Designing a binder for a basic, arginine-rich face of integration host factor

The target was an actinobacterial-type integration host factor from Atopobiaceae, a member of a family best known for binding and bending DNA. The site poses a problem of charge. Arginines and lysines crowd it, among them Arg18, Lys24, Arg29, Arg32, Arg56, Lys59, Arg88, Arg89 and Arg91, while the greasy surface is limited to small patches around Tyr8, Leu10, Pro11, Leu13, Ala21, Leu22 and Ala25. A binder has to answer the positive charge and still fill those patches.

Target sequence: MEENTNRYKLPVLSEEERTAALAKAVAAREARRQALDEVRAGTLDAEASLDDPRLRSCKVFMWLRAFPGIGTAKADAIMRKARIKPSRRVRGLGARQRVEVLEALEARRAGR

The starting design was a minibinder with three helices. Its first two helices supplied most of the acidic side chains facing the target, and its end loops lay near Tyr8.

Starting design: QLFFKSEEDLYYEMEKQMNKLEKLADEQPIIPDDDDPNSPFVVLEKIEDIFDEEMPEEPKQLEVFQVRFEDFLDKYIDP

Structure prediction before any mutation:
């Protein structure tokens, strides 16, 4: 006879709650994809995207590569210069790192 | 040993843990301490990695996902 082995005391969920949890997870991924598409299209600028709740959990590396003309090598260079950990997500950027990244993106835009 | 009987139960608990960690991380200094393995910011990044890697656009194996999340719970939530 298997007893309750849930060490974390899982809540008893209604079928509605179970379905909603999955849908919310899927919707969060779609929202992030849409935000990245807006960055690629130029309809969501860099500073606004740093405060966009759809992108808080997005890897900085993935976010940077959404900007036109920024591929793997340039995104990596920006992160190394700003001393951003490779696994860092947008939420984890400190004030100084945000300034440095925005300056790098602006310099790229100006042709520098 | 696998706790979760369905994908939905797994996502619900994962979202609950991520929300808790996000609130704790928001209460901390702007620059997290990357050397503190117990920092809510560091722990949050680990669960987010699991979420992103195990929730691709393609179907995923629930068993692999569940094992990774259970290991996370054992290490960081209820060690």
């Amino acid at each position: 006879m298997e007893e309750n082995t849930n060490r974390y005391k899982l809540p008893v969920l209604s079928e509605e709650e179970r379905t909603a949890a999955l849908a919310k997870a899927v919707a969060a991924r779609e929202a992030r994809r849409q935000a990245l598409d807006e960055v690629r299209a130029g309809t969501l600028d860099a500073e606004a995207s740093l405060d966009d709740p759809r992108l808080r959990s997005c890897k900085v590396f993935m976010w940077l590569r959404a900007f036109p003309g920024i591929g793997t090598a340039k995104a990596d260079a920006i992160m190394r210069k700003a001393r951003i950990k490779p696994s860092r997500r947008v939420r984890g950027l400190g004030a100084r790192q945000r300034v440095e990244v925005l300056e790098a993106l602006e310099a790229r835009r100006a042709g520098r | 040993q696998l706790f979760f009987k369905s994908e939905e139960d797994l996502y619900y608990e994962m979202e609950k843990q991520m929300n808790k960690l996000e609130k704790l991380a928001d209460e901390q200094p702007i620059i997290p301490d990357d050397d503190d393995p117990n920092s809510p910011f560091v722990v949050l990044e680990k669960i987010e990695d699991i979420f992103d890697e195990e929730m691709p656009e393609e179907p995923k194996q629930l068993e692999v996902f569940q094992v990774r999340f259970e290991d996370f719970l054992d290490k960081y939530i209820d060690p």

Both the structures and the verdicts on each edit came from computation, not from experiment, and whether any of these designs really binds is unknown.

1. The first round made p.Asp78Leu, in the loop at the binder's C-terminal end. Asp78 had made only slight contact with the target's Arg7 and Tyr8. Predicted binding was unchanged, and the parent sequence stayed as it was. Leu78 packed against the target's Tyr8, but the binder's Leu73 lost its own packing there. One greasy contact may simply have replaced another.

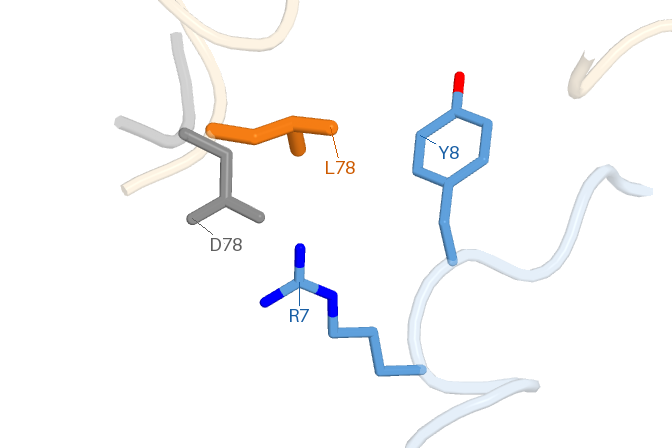
The edit p.Asp78Leu near target residues Arg7 and Tyr8, with the old side chain in gray, the new one in orange and the target's residues in blue. Here and below, any dashes link polar atoms that lie close in one sampled model; the text counts only contacts that most of the models share.

2. Next came p.Pro56Asp, in the second helix. Pro56 had only grazed the target's Arg29. The edited design was expected to be a stronger binder than its parent, and Asp56 was carried forward. The new side chain formed a salt bridge with Arg29, and the binder's Asp52 gained one with the same arginine, while Phe3 lost its packing on the target's Asn6. The likely reason is charge: an acid answers Arg29 where proline could not.

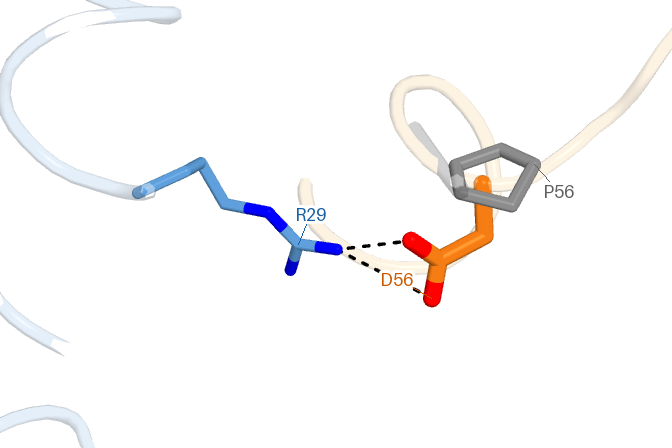
The edit p.Pro56Asp beside target residue Arg29.

3. This round combined p.Glu15Pro/p.Glu22Pro, both in the first helix. Glu15 had packed on and salt-bridged the target's Lys24, and Glu22 had salt-bridged Arg56 and Arg91. The pair was predicted to destabilize the complex severely, so the parent sequence was kept. The binder could no longer be placed on the target with confidence. Proline tends to break helices, and both edits removed an acid, so either change could have contributed; the round does not separate them.

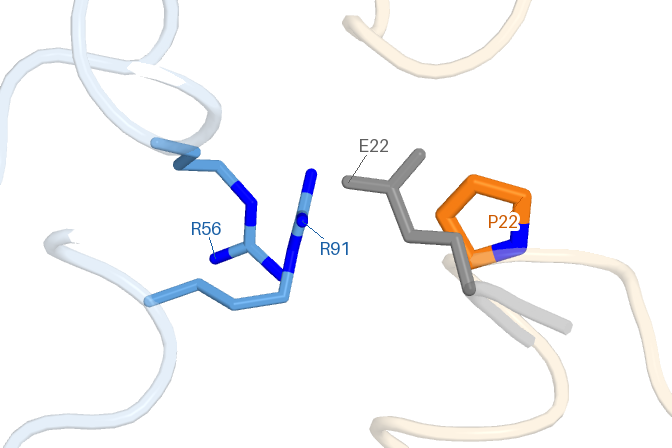
The edit p.Glu22Pro near target residues Arg56 and Arg91, with the variant laid onto the earlier design's pose.

4. A single edit followed, p.Tyr11Ile, in the first helix. Tyr11 had packed on the target's Leu22 and Ala25. Computed binding went up, and Ile11 joined the parent sequence. The isoleucine packed on Ala21 instead. Nearby, the binder's Glu13 gained a hydrogen bond to Tyr8 and packing on Leu10, although Ser6 lost its hydrogen bond to Arg18 and Glu15 its salt bridge with Lys24. A smaller, wholly nonpolar side chain probably suits this alanine-lined patch better than a bulky tyrosine.

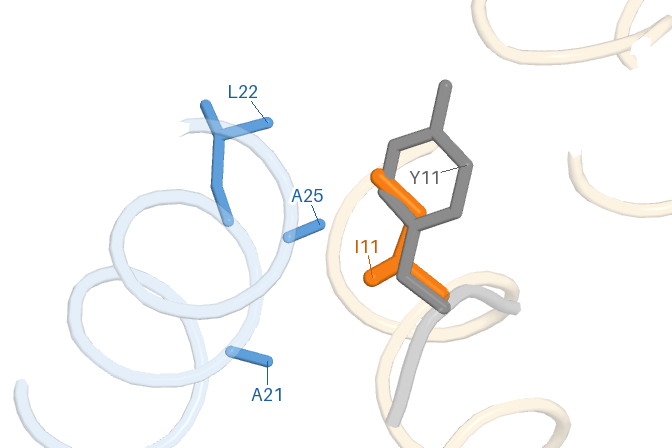
The edit p.Tyr11Ile near target residues Ala21, Leu22 and Ala25.

5. The next pair was p.Asp26Leu/p.Asp74Pro. Asp26, in the first helix, had salt-bridged the target's Arg56; Asp74, in the third, had held no lasting contact in the parent sequence. The double variant was expected to be a much weaker binder and was set aside. Neither new residue settled against the target, and the binder's Glu22 also lost its salt bridge with Arg56. Losing negative charge opposite Arg56 is a plausible cause, but the proline at position 74 may have done harm of its own.

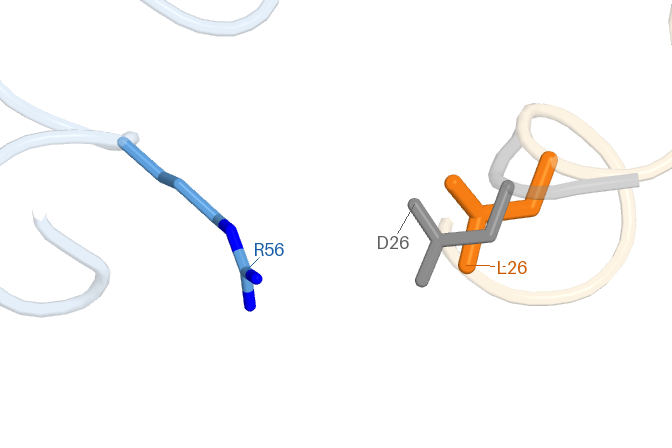
The edit p.Asp26Leu near target residue Arg56.

6. Two acids gave way to aromatic residues in p.Glu22Tyr/p.Asp49Trp. Glu22 had salt-bridged the target's Arg56 and Arg91 from the first helix, and Asp49 had done the same with Lys59 and Arg89 from the second. Predicted binding was sharply reduced, leaving the parent sequence in place. No trustworthy placement of the binder remained. The simplest inference is that neither aromatic ring replaced the lost charge, though the round cannot say which edit mattered more.

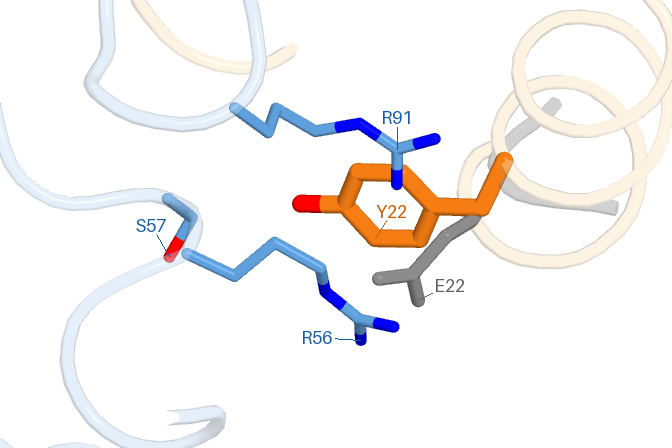
The edit p.Glu22Tyr near target residues Arg56, Ser57 and Arg91.

7. At the binder's N-terminal end, p.Gln1Asn exchanged one polar amide for a slightly shorter one. Gln1 had made no lasting contact with the target. Computed binding neither rose nor fell, and Gln1 was retained. Asn1 found no lasting contact either, which fits a position that contributes little to the interface.

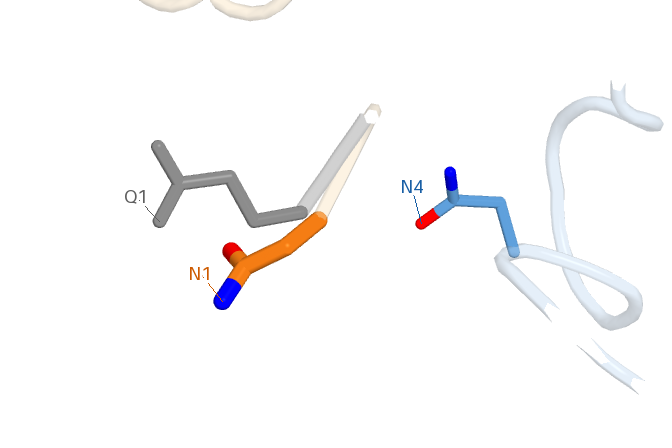
The edit p.Gln1Asn, drawn with target residue Asn4.

8. In the second helix, the edit was p.Glu45Tyr. Glu45 had packed on the target's Arg88 and formed a salt bridge with it. The variant was predicted to be a far weaker binder, and Glu45 stayed. The modelled complex lost any dependable arrangement, so no new contacts can be read from it. Tyrosine is neutral and could not restore the charge pairing with Arg88, which is the likeliest reason.

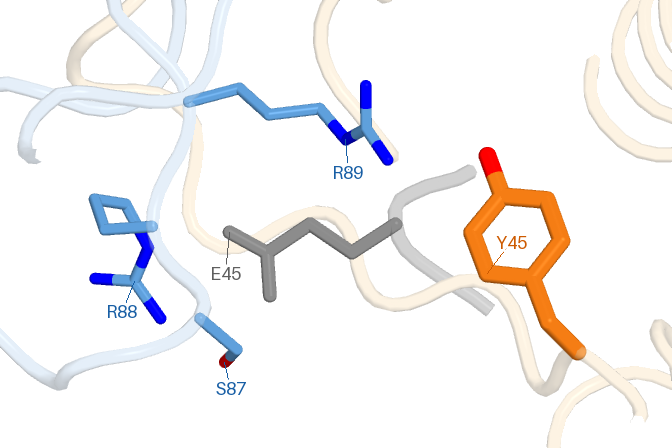
The edit p.Glu45Tyr near target residues Ser87, Arg88 and Arg89, with the variant laid onto the earlier design's pose.

9. Two greasy positions in the second helix changed together: p.Phe51Tyr/p.Met55Leu. Phe51 had packed on the target's Ala25, and Met55 on Ala25 and Arg29. The pair was expected to destabilize the complex badly and was not carried forward. Again the binder had no reliable position on the target. Tyrosine's added hydroxyl may fit poorly beside Ala25, but both edits are conservative, and the contacts do not explain so large a loss.

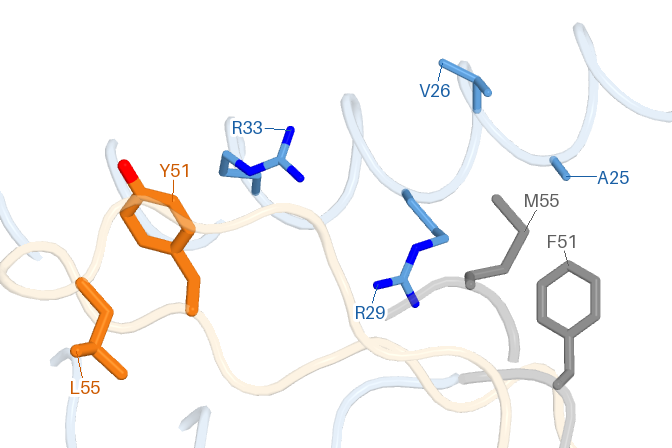
The edits p.Phe51Tyr and p.Met55Leu near target residues Ala25, Val26, Arg29 and Arg33, with the variant laid onto the earlier design's pose.

10. This round paired p.Gln17His/p.Asp52Glu. Gln17, in the first helix, had only brushed the target's Tyr8, whereas Asp52, in the second, had salt-bridged Arg29, Arg32 and Arg89. Predicted binding fell steeply, and both original residues were kept. The binder's placement became uncertain. Glutamate keeps the charge of aspartate but is longer, which might upset a site shared by three arginines; the histidine could equally be responsible.

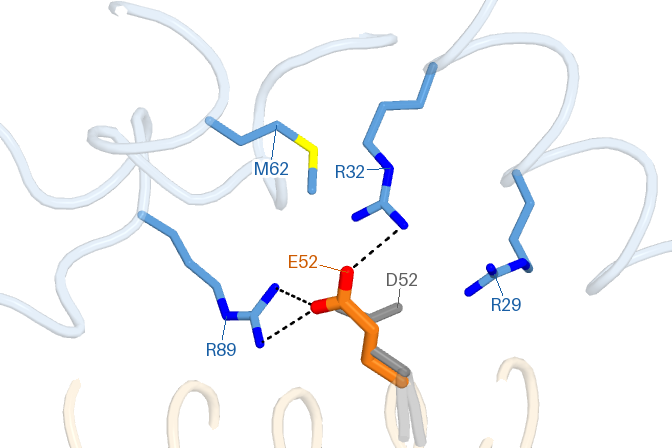
The edit p.Asp52Glu near target residues Arg29, Arg32, Met62 and Arg89.

11. Here p.Glu13Gly stripped a side chain from the first helix. Glu13 had hydrogen-bonded to the target's Tyr8 and packed on Tyr8, Leu10 and Pro11. Even so, computed binding was unchanged, and the parent sequence kept its glutamate. Gly13 retained only a slight touch on Leu10. The binder's Asp9 and Glu15 also lost packing on Leu13 and Lys24, while Met55 gained packing on Val26. The contacts alone do not explain why so much loss cost so little.

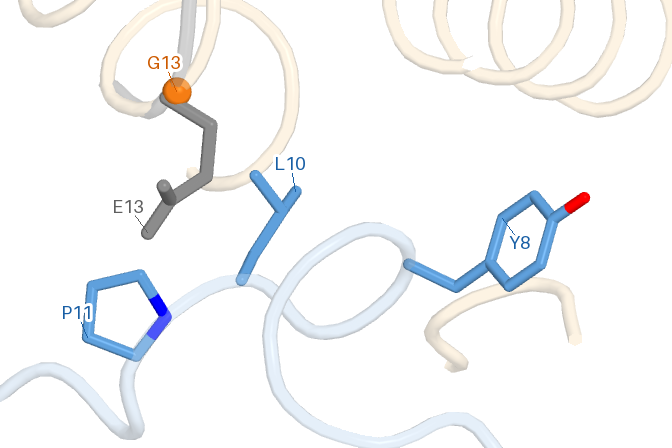
The edit p.Glu13Gly near target residues Tyr8, Leu10 and Pro11.

12. The C-terminal loop was revisited with p.Asp78Tyr. In the parent sequence of that point, Asp78 packed on the target's Arg7. The variant was predicted to bind about as well as its parent, and Asp78 remained. Tyr78 packed on both Arg7 and Tyr8, and the binder's Met55 picked up packing on Val26. The extra aromatic surface apparently added little at this edge of the interface.

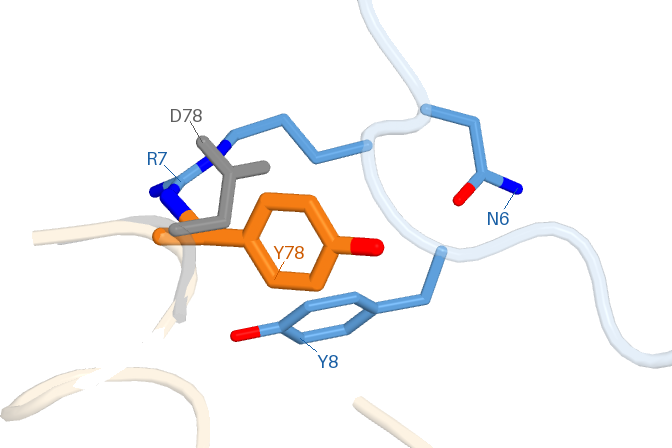
The edit p.Asp78Tyr near target residues Asn6, Arg7 and Tyr8.

13. Position 17 was then tested alone, with p.Gln17Met. Gln17 still made only light contact with the target's Tyr8. The variant was expected to be a much weaker binder, so the glutamine stayed. Met17 held no lasting contact; the binder's Glu13 lost packing on Leu10, and Pro32 lost both its backbone hydrogen bond to Arg88 and its packing on Gln97. Losing a polar side chain may matter here, but such light contact does not account for the size of the drop.

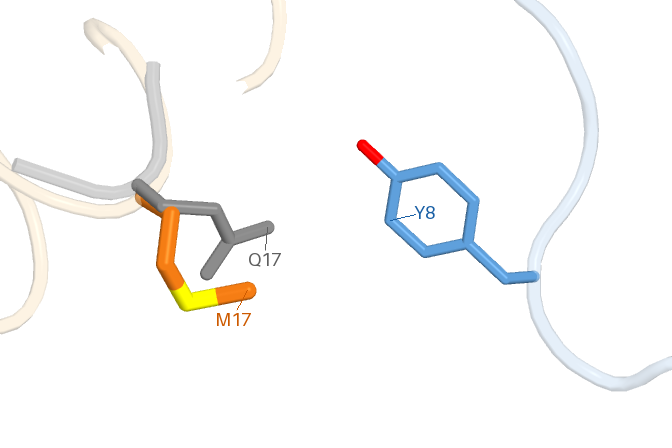
The edit p.Gln17Met near target residue Tyr8.

14. A charge-preserving edit came next, p.Asp49Glu, in the second helix. Asp49 had salt-bridged the target's Lys59 and Arg89. Predicted binding held steady, and the aspartate was kept. Glu49 formed the same two salt bridges, and the binder's Glu45 gained a hydrogen bond to Ser87. The natural inference is that negative charge matters more here than the exact length of the side chain.

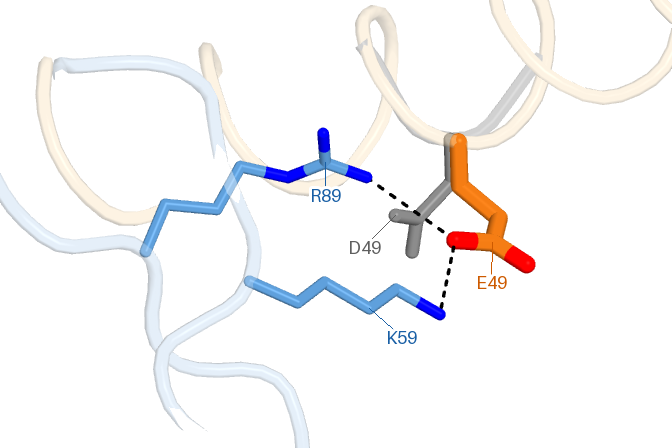
The edit p.Asp49Glu near target residues Lys59 and Arg89.

15. The second helix then took p.Glu45Leu/p.Met55Asp. Glu45 had packed on and salt-bridged the target's Arg88; Met55 had packed on Ala25 and Arg29. The double variant was predicted to destabilize the complex strongly, and neither edit was retained. The binder no longer had a settled position. Leucine removed the charge facing Arg88, and aspartate put a charge beside nonpolar Ala25, so either could be to blame.

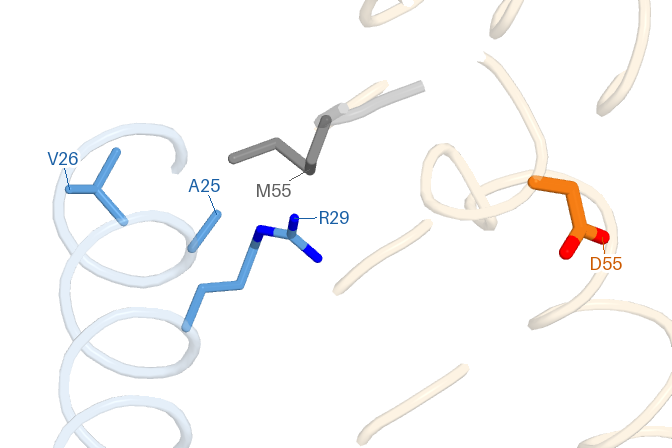
The edit p.Met55Asp near target residues Ala25, Val26 and Arg29, with the variant laid onto the earlier design's pose.

16. With p.Asp56Gln, position 56 changed again, this time from the aspartate that salt-bridged the target's Arg29. Computed binding went down by a wide margin, and Asp56 was kept. Gln56 only skimmed Arg29, and the binder's Met55 lost its packing on Ala25. Glutamine is polar but uncharged, which suggests that the negative charge is what serves this spot.

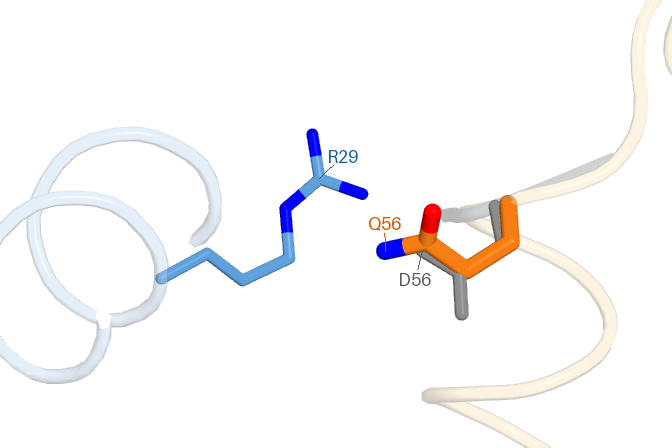
The edit p.Asp56Gln near target residue Arg29.

17. This round joined p.Phe41Leu/p.Asp78Leu. Phe41, at the second helix, had packed on the target's Arg91, and Asp78 on Arg7. The pair was predicted to stabilize the complex, and both leucines entered the parent sequence. Leu41 packed on Arg91 and Gly92, Leu78 packed on Tyr8, and the binder's Asp33 gained a salt bridge with Arg83. Leu78 had made no difference alone in the starting design, so Leu41 may account for more of the gain, but it was never tested by itself.

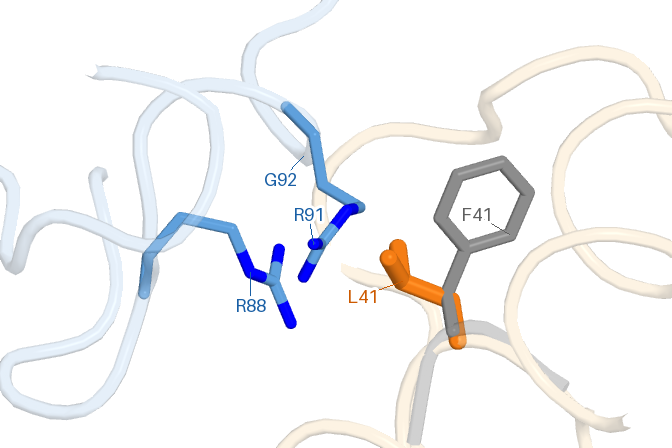
The edit p.Phe41Leu near target residues Arg88, Arg91 and Gly92.

18. Position 22 was then examined alone, with p.Glu22Trp. Glu22 had salt-bridged the target's Arg56 and Arg91. The variant was expected to be a weaker binder, and the glutamate stayed. Trp22 did pack on both arginines, but the binder's Leu41 lost its packing on Arg91. Aromatic packing probably did not make up for the missing negative charge.

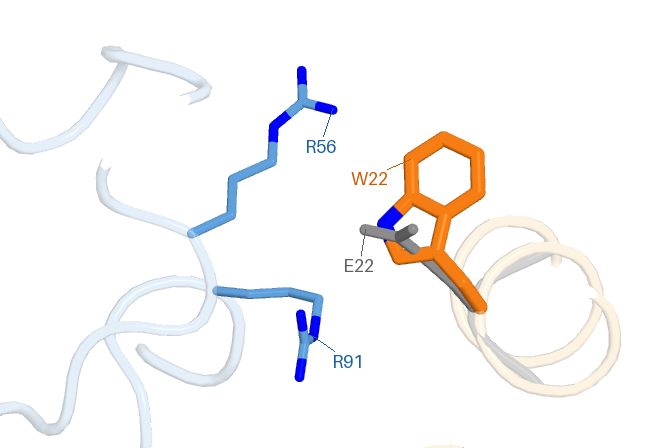
The edit p.Glu22Trp near target residues Arg56 and Arg91.

19. In p.Glu48Phe, the second helix exchanged an acid for an aromatic ring. Glu48 had packed on the target's Arg89 and salt-bridged both Arg89 and Arg91. Predicted binding was greatly reduced, and the parent sequence was left unaltered. The model gave no dependable placement for the binder. Phenylalanine cannot pair with the charge of two arginines, which is the likely reason.

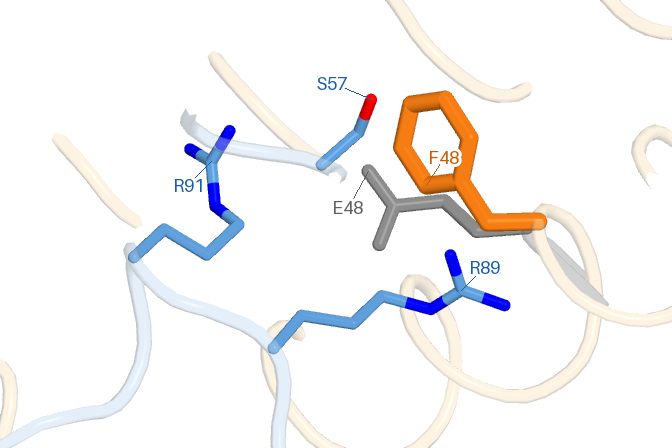
The edit p.Glu48Phe near target residues Ser57, Arg89 and Arg91.

The best design overall was therefore the parent sequence left by round 17, carrying p.Tyr11Ile/p.Phe41Leu/p.Pro56Asp/p.Asp78Leu. It was predicted to be a far stronger binder than the starting design.

Final design: QLFFKSEEDLIYEMEKQMNKLEKLADEQPIIPDDDDPNSPLVVLEKIEDIFDEEMDEEPKQLEVFQVRFEDFLDKYILP

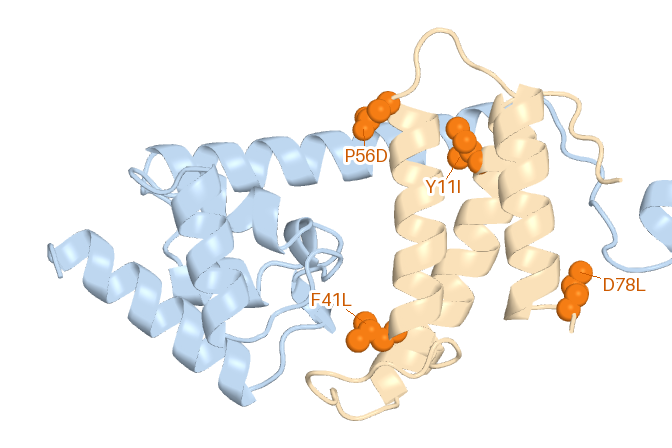
The whole final complex, with the target in pale blue, the binder in pale orange and the side chains that differ from the start as orange spheres.

What this target wants from a binder, as far as the predictions show, is negative charge placed against its arginines and lysines. The second helix carried much of that load. At position 56 they favored aspartate over both proline and glutamine. Position 48 called for its glutamate, as did position 45, where tyrosine alone fared badly. At 49 either acid served. In the first helix, Glu22 was preferred to tryptophan, even though the tryptophan packed on the same arginines. Asp26 and Asp52 made salt bridges that look worth keeping, but each was changed only alongside another residue.

Between the charges, the predictions favored compact aliphatic side chains: isoleucine at 11 against Ala21 and, less certainly, leucine at 41 against Arg91 and Gly92. Phe51 and Met55 are best left alone for now, since they were altered only in combinations that failed together. Gln17 also deserves caution, because methionine there was costly for reasons the contacts do not reveal.

The periphery was more forgiving. Positions 1 and 13 tolerated their single edits, and position 78 accepted leucine or tyrosine without penalty. What the predictions advise against most clearly is trading an acid that faces an arginine for a neutral residue, aromatic ones included. Prolines within the helices are also a risk, although they were tested only in pairs.